# Mutations in a minibinder against a Ferroglobus GNAT domain protein

The target was the YitH/HolE acetyltransferase (GNAT) domain-containing protein from Ferroglobus.

Target sequence: MLVREMLDDEVEEVILTEYEKFGNSVFAELSMTDFRKKVLVVDKLKGFAIVFWNDEEFYIGRIFAENSEVEKTLIEKCVVEASKMNFKEVLMEVPVEEDITRLLAFGFIVKEIVKHRYGICKHAFKLSYQI

Starting binder sequence: MSFREAMRRIIKRLLKLKGITRTIAVSLALYFYEGVKDYGMSPSQVAEILRQLLKKKGIDVDESDFEKVDWDELLDEAESD

This is the structural model for those sequences.
Amino acid sequence: MLVREMLDDEVEEVILTEYEKFGNSVFAELSMTDFRKKVLVVDKLKGFAIVFWNDEEFYIGRIFAENSEVEKTLIEKCVVEASKMNFKEVLMEVPVEEDITRLLAFGFIVKEIVKHRYGICKHAFKLSYQI
Amino acid sequence: MSFREAMRRIIKRLLKLKGITRTIAVSLALYFYEGVKDYGMSPSQVAEILRQLLKKKGIDVDESDFEKVDWDELLDEAESD
């Protein structure tokens, strides 16, 4: 399964897919910031991962995957990318309502709960994968 | 008219703005569509909010080109059959 960087002509499909699947676009939001960011895509956009970082922290902002095999491959590639950049952990923030069982099975741990991350009483798990 | 086709038409118009990148054009198109369709704002209101946002964030899109867009007609034409 080939994972590569998103091409410029794929931006529209990525942002529109995010909106249709999740109701918003993390990549569109990141585009209005000075964070470094990258999108990793799987063959024919069967999945993509949006990562962003600053000098201190590396985050997976979103993963879209059509199945768990694509998801696992994308997460593994995100970890490789973070390692190449000398980060010691990969972070994610997910709504507390989400089923995080597969992320925990992959090796993420719950580092903390970020209160009101998405609005009043809309909290997030802050997950960490130690490299 | 489908969401995707309307969005593509809006994006096509916004790509004509001097200084705009594809990522910014798609992002603006999404926020514009969302502001009008999901929040019930007028096209002119959303456009002014987006203009101020671009300025505040220092995103280099030509303001005179932005002002030449007929925002009131843009969505109507994008959704027309």

All structures and effects on binding described here were computed predictions, not laboratory measurements.

## R8I

R8, in the binder's first helix, formed a salt bridge with target E12. With isoleucine in its place, predicted engagement with the target faded sharply, and the starting sequence remained the working design.

I8 made no lasting contact, while binder R22 picked up a salt bridge to target E12 and packed against target V11. Since E12 still had a partner, the contacts did not readily explain so large a loss. A greasy, β-branched side chain may have suited this helical position poorly.

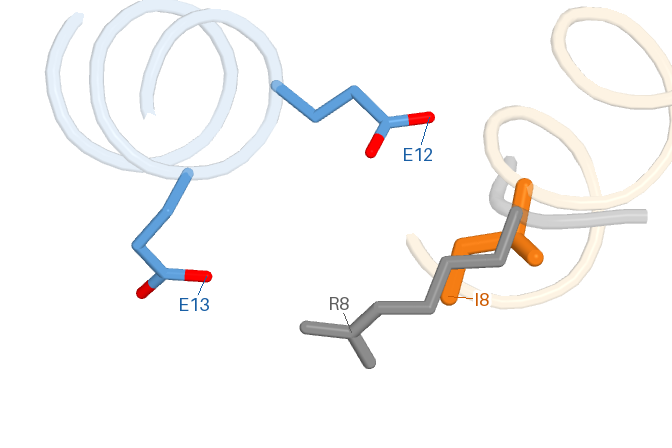
R8I beside target E12 and E13, with the old side chain in gray, the new one in orange and target residues in blue. Dashes in these pictures mark polar contacts in a single prediction; only those that persist from model to model count as bonds in the text.

## Y31L+I49M

Y31, in the binder's second helix, rested on target M32, while I49 in the third helix had no stable contact with the target. This mutant was a keeper, predicted to bind better, and became the working design.

L31 packed against target A28, and neighbouring binder L30 gained contacts with target I15, S25 and A28. M49 stayed off the interface. Binder R22 lost its salt bridge to target D8, and binder I24 left target S31. The smaller leucine may have let the second helix settle more closely, although neither mutation was tested alone.

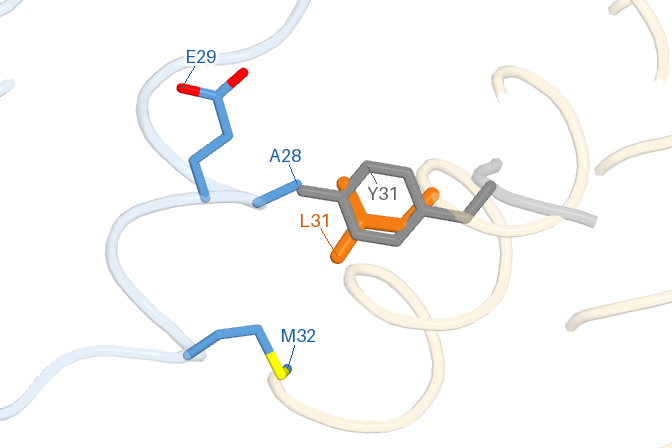
Y31L with target A28, E29 and M32.

## R8A

Binder R8, still paired with target E12, was cut back to alanine. The mutant kept its predicted affinity and was not carried forward.

A8 had no steady contact, but binder R22 again took over the bridge to target E12, and binder D38 packed against target Y19. The R8 salt bridge therefore looked dispensable. Alanine suits a helix better than isoleucine does, which could explain their different outcomes, though they were tested in different backgrounds.

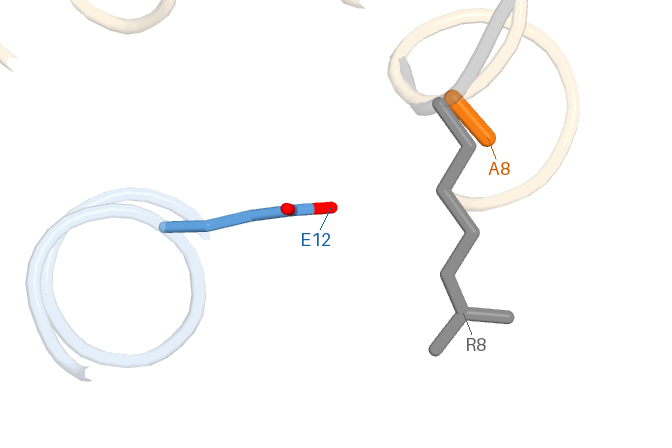
R8A with target E12.

## R8H

Histidine next replaced binder R8, the salt-bridge partner of target E12. Modelled in complex with the target, the mutant seemed no different as a binder, and arginine stayed.

H8 only grazed target E12, and no compensating contact appeared. This supported the inference that the isoleucine mutant had suffered from something other than the missing charge.

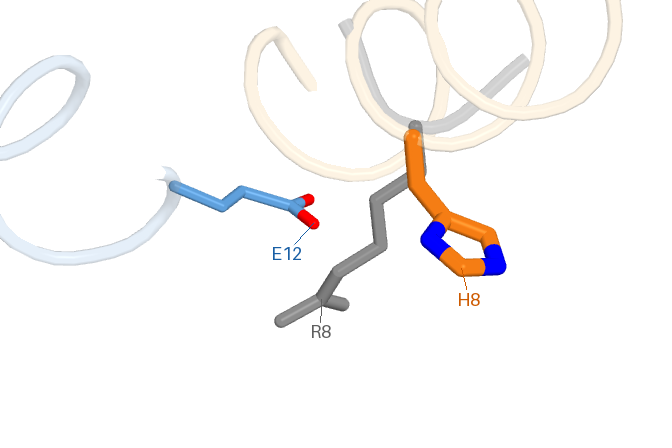
R8H with target E12.

## M7K+V26N

M7, in the binder's first helix, lay against target L16, and V26 in the second helix touched target V11, E12 and I15. All told, the mutant was predicted to bind far more weakly, and it was discarded.

It could not be placed reliably on the target, so no new contacts could be read. Both mutations put polar groups against a largely hydrophobic helix face, where shedding water would probably be costly. Either or both could have been responsible.

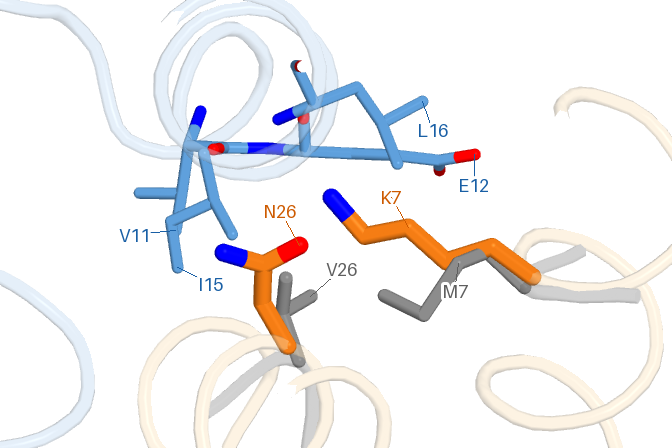
M7K+V26N laid onto the earlier design's pose, with target V11, E12, I15 and L16.

## S27L+Y33L

In the binder's second helix, S27 sat against target A28 and hydrogen-bonded to target S31, while Y33 leaned on target Y19. With leucine at both positions, predicted engagement fell steeply, and the working design stood.

The modelled binding arrangement was too uncertain to interpret. Leucine at position 27 could not make the serine's side-chain hydrogen bond and may have been too large for the space, while position 33 lost its aromatic ring. The two effects could not be separated.

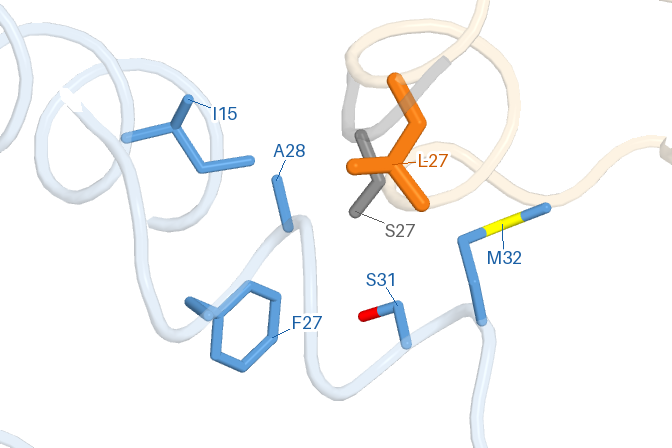
S27L with target I15, F27, A28, S31 and M32.

## L53K

L53, in the binder's third helix, packed against target M32. The lysine mutant was one to keep: it was expected to bind better and became the working design.

K53 still touched target M32, so the contacts did not explain the gain. Lysine's hydrocarbon stem may have preserved the packing while its positive tip suited the target's overall negative charge, but no new salt bridge appeared.

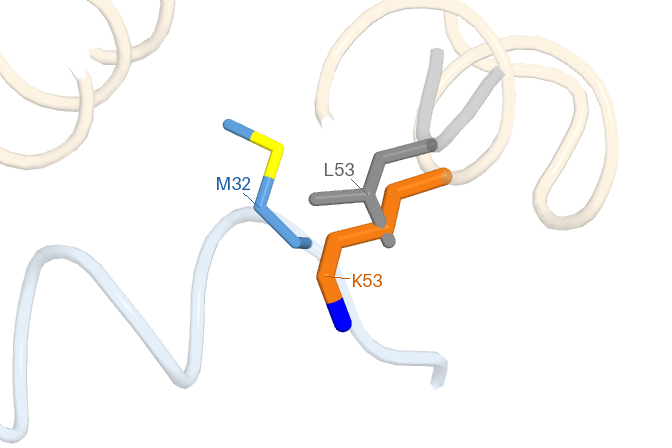
L53K with target M32.

## D72E

D72 lay in a binder loop with no regular contact with the target. With glutamate there, computed affinity held level, and the mutation was not adopted.

E72 was also away from the interface. Lengthening a remote side chain without altering its charge presumably changed little for the target.

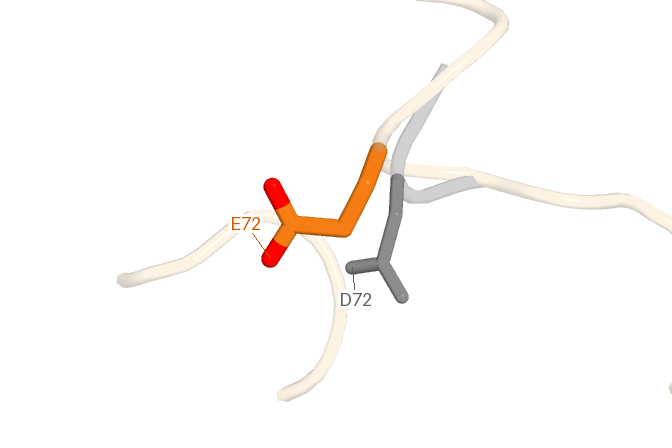
D72E, with no target residue near enough to be drawn.

## E34M

E34, in the binder's second helix, sat close to the like charge of target E29. In the modelled complex, the methionine mutant appeared neither stronger nor weaker, so glutamate remained.

M34 removed that charge and packed against target Y19 and N24. However, binder L30 lost touch with target S25 and A28, and binder R22 with target V11. The local benefit may have been cancelled by looser packing elsewhere along the helix.

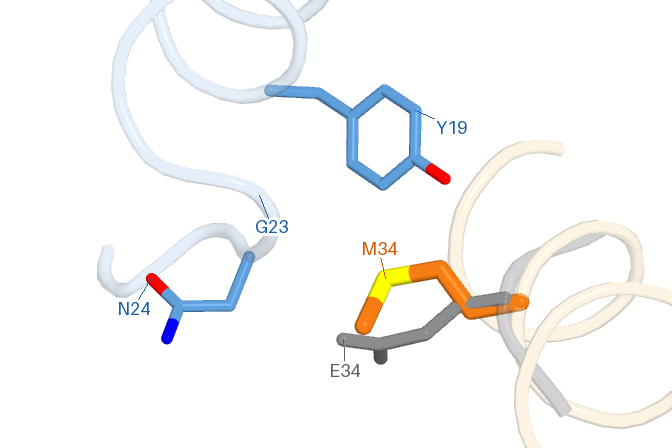
E34M with target Y19, G23 and N24.

## K57S

K57, in the binder's third helix, lay against target T33 and D34 and formed a salt bridge with the latter. On balance, the serine mutant was predicted to bind more strongly, and it became the working design.

S57 gave up the bridge, stayed against target T33 and hydrogen-bonded to the backbone of target M32. Binder I24, L31 and I59 gained packing with target S31, E29 and M32, respectively. A short polar side chain probably allowed a closer fit, worth more here than a flexible lysine's charge pair.

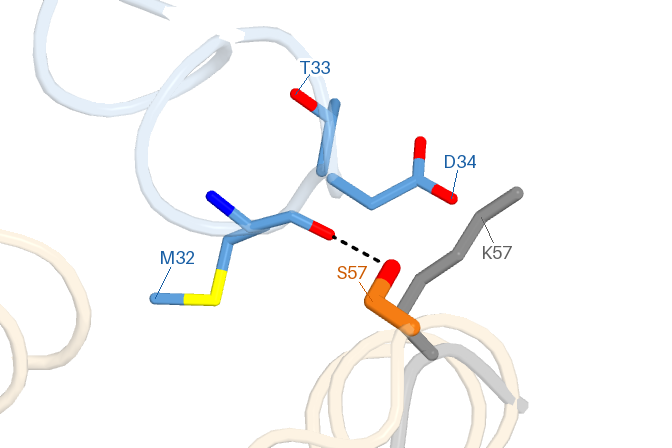
K57S with target M32, T33 and D34.

## L54I

L54 was another of the binder's third-helix residues resting on target M32. With isoleucine there, predicted engagement remained steady, and leucine was retained.

I54 only brushed target M32, and the bridge from binder R8 to target E12 disappeared. Meanwhile, binder I24 reached target M32 and binder E34 met target Y19. With several binder residues surrounding the methionine, one could apparently cover for another.

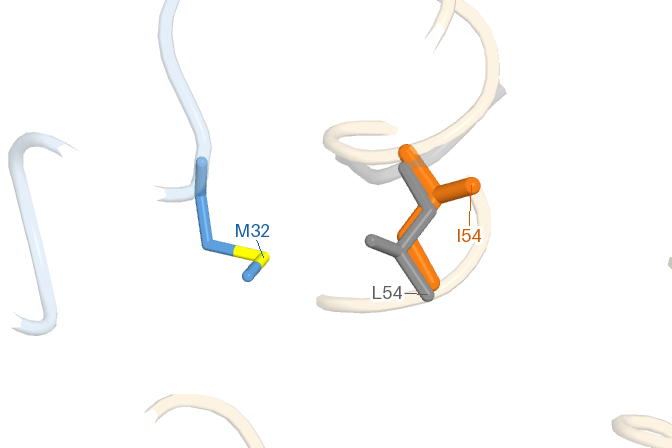
L54I with target M32.

## V26T

Binder V26 now packed against target E12 and I15. Threonine brought no gain and no loss in predicted binding, and valine stayed.

T26 kept the same partners, although binder R22 lost contact with target D8. Threonine has nearly the shape of valine, suggesting that this site could accept some polarity if the shape was preserved. The earlier asparagine lacked that shape, but its effect was entangled with M7K.

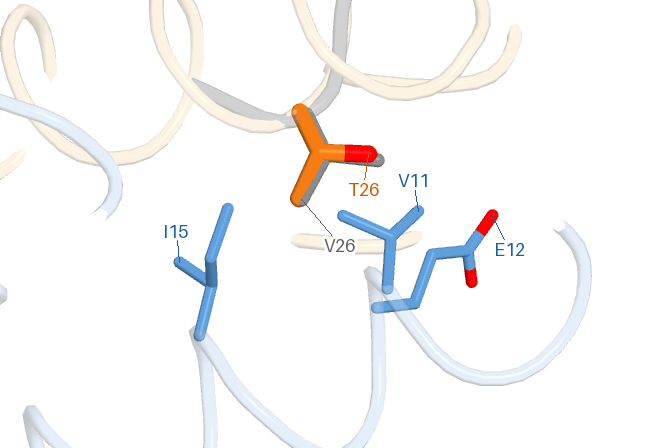
V26T with target V11, E12 and I15.

## R22L

R22, early in the binder's second helix, touched target D8 without forming a salt bridge. The leucine mutant retained its predicted affinity and was not taken forward.

L22 packed against target V11 instead. One peripheral contact seemed to have been exchanged for another of similar value, with no need for a positive charge.

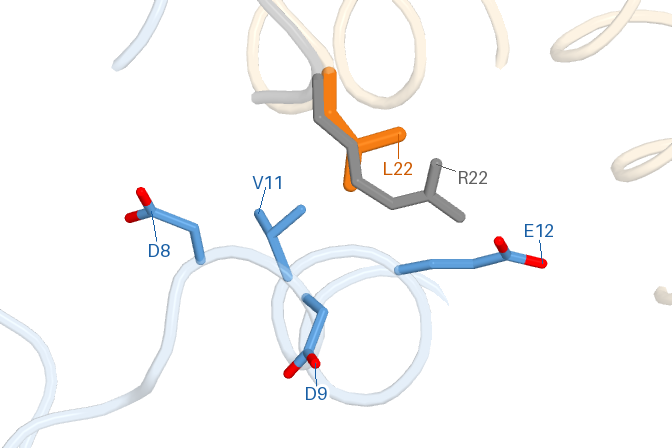
R22L with target D8, D9, V11 and E12.

## R22H

Binder R22, resting on target D8, was then changed to histidine. Modelled with the target, this mutant looked about equal to the working design, which was left unchanged.

H22 made only glancing contact with target D8 and E12. Binder R4 lost its hydrogen bond to target T17 and binder R8 its bridge to target E12, while binder D38 gained packing with target Y19. Position 22 again appeared to carry little of the interface.

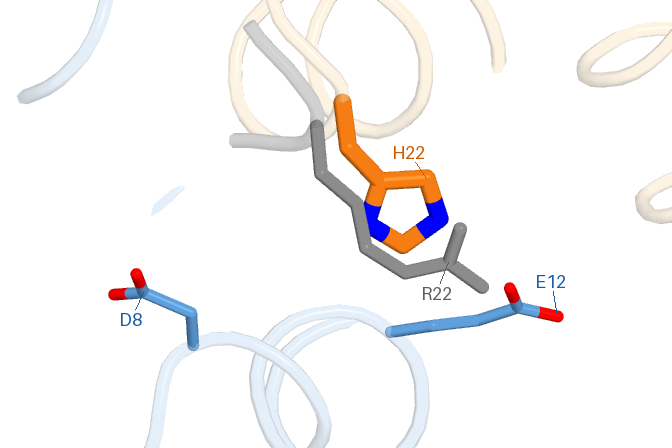
R22H with target D8 and E12.

## L31W

Binder L31 by now nestled against target A28, E29 and M32. Overall, the tryptophan mutant was computed to bind more weakly, and it was set aside.

W31 touched the same residues, but binder I24 and L28 came away from target S31 and M32, respectively, and binder R8 lost its salt bridge. Binder S57 did gain packing with target M32. The large ring may have propped the second helix away, consistent with the earlier gain by the mutant that replaced tyrosine here with leucine.

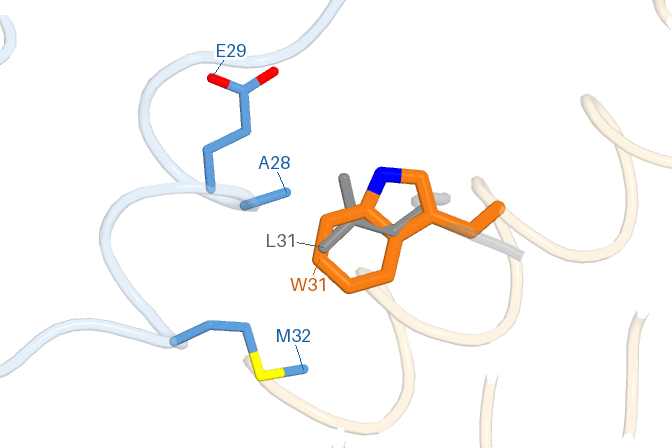
L31W with target A28, E29 and M32.

## Y33I

Binder Y33 lay against the side of the interface formed by target Y19. On its replacement by isoleucine, predicted engagement weakened, so tyrosine was kept.

I33 found no lasting partner. In the binder's first helix, F3 also lost its packing with target E20, and R4 its hydrogen bond to target T17. The tyrosine's reach probably helped to steady both helices. Its removal may likewise have contributed to the S27L+Y33L result.

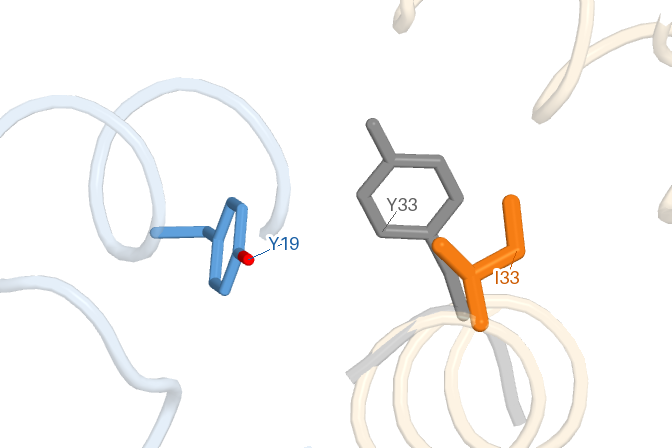
Y33I with target Y19.

## R22K+T23R

Binder R22 touched target D8, and its neighbour T23 fitted against target V11 and F27. This mutant was one to drop, as it was predicted to bind worse.

K22 packed against target V11. R23 also touched that valine and formed a salt bridge with target D8, but no longer contacted target F27. Because position 22 had tolerated other residues, T23R was the likelier cause, though it was not tested alone.

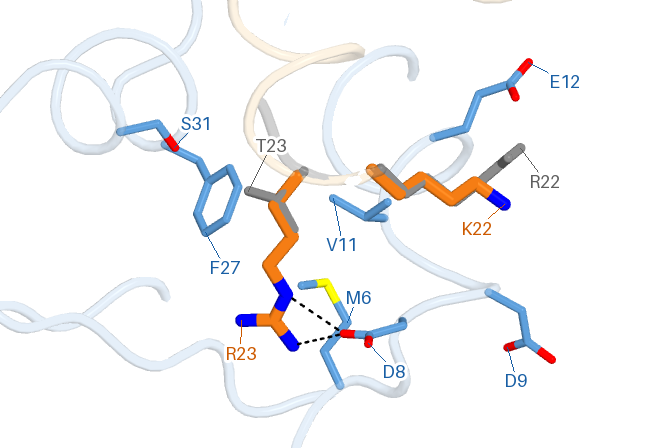
R22K+T23R with nearby target residues, including D8, V11, E12 and F27.

## Y31L+I49M+L53K+K57S in the final design

The best design overall carried Y31L+I49M+L53K+K57S. It was predicted to bind far better than the starting sequence, and its interface was modelled with confidence.

Final binder sequence: MSFREAMRRIIKRLLKLKGITRTIAVSLALLFYEGVKDYGMSPSQVAEMLRQKLKKSGIDVDESDFEKVDWDELLDEAESD

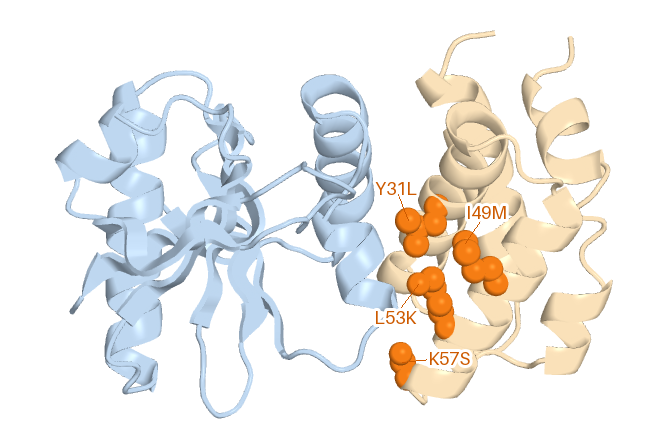
The final complex, with the target in pale blue, the binder in pale orange and the side chains that differ from the start as orange spheres.

## What the predictions favored

The predictions favored hydrophobic cover for target I15, L16 and Y19, supplied by binder F3, M7, V26, L30 and an aromatic Y33. Position 26 also accepted the similarly shaped threonine. Binder R4 paired with target E13 and E20, although it, like F3 and L30, was never mutated.

Along target F27 to T33, the models preferred modest side chains that allowed a close approach. On the binder, these were threonine at 23, leucine rather than tryptophan at 31, and hydrogen-bonding serines at 27 and 57. The evidence for positions 23 and 27 came only from double mutants. Target M32 was surrounded by binder L28, L31, K53, L54 and I59, with lysine preferred to leucine at 53.

Binder positions 8, 22, 34, 54 and 72 each tolerated some change without predicted benefit. The predictions argued against isoleucine at 8 or 33 and a bulky ring at 31 and, less certainly, against large residues at 23 or 27. They also disfavored lysine at 7 together with asparagine at 26. Despite the target's many acidic residues, close packing and a short hydrogen bond to its backbone appeared to count for more than salt bridges at the edge of the interface.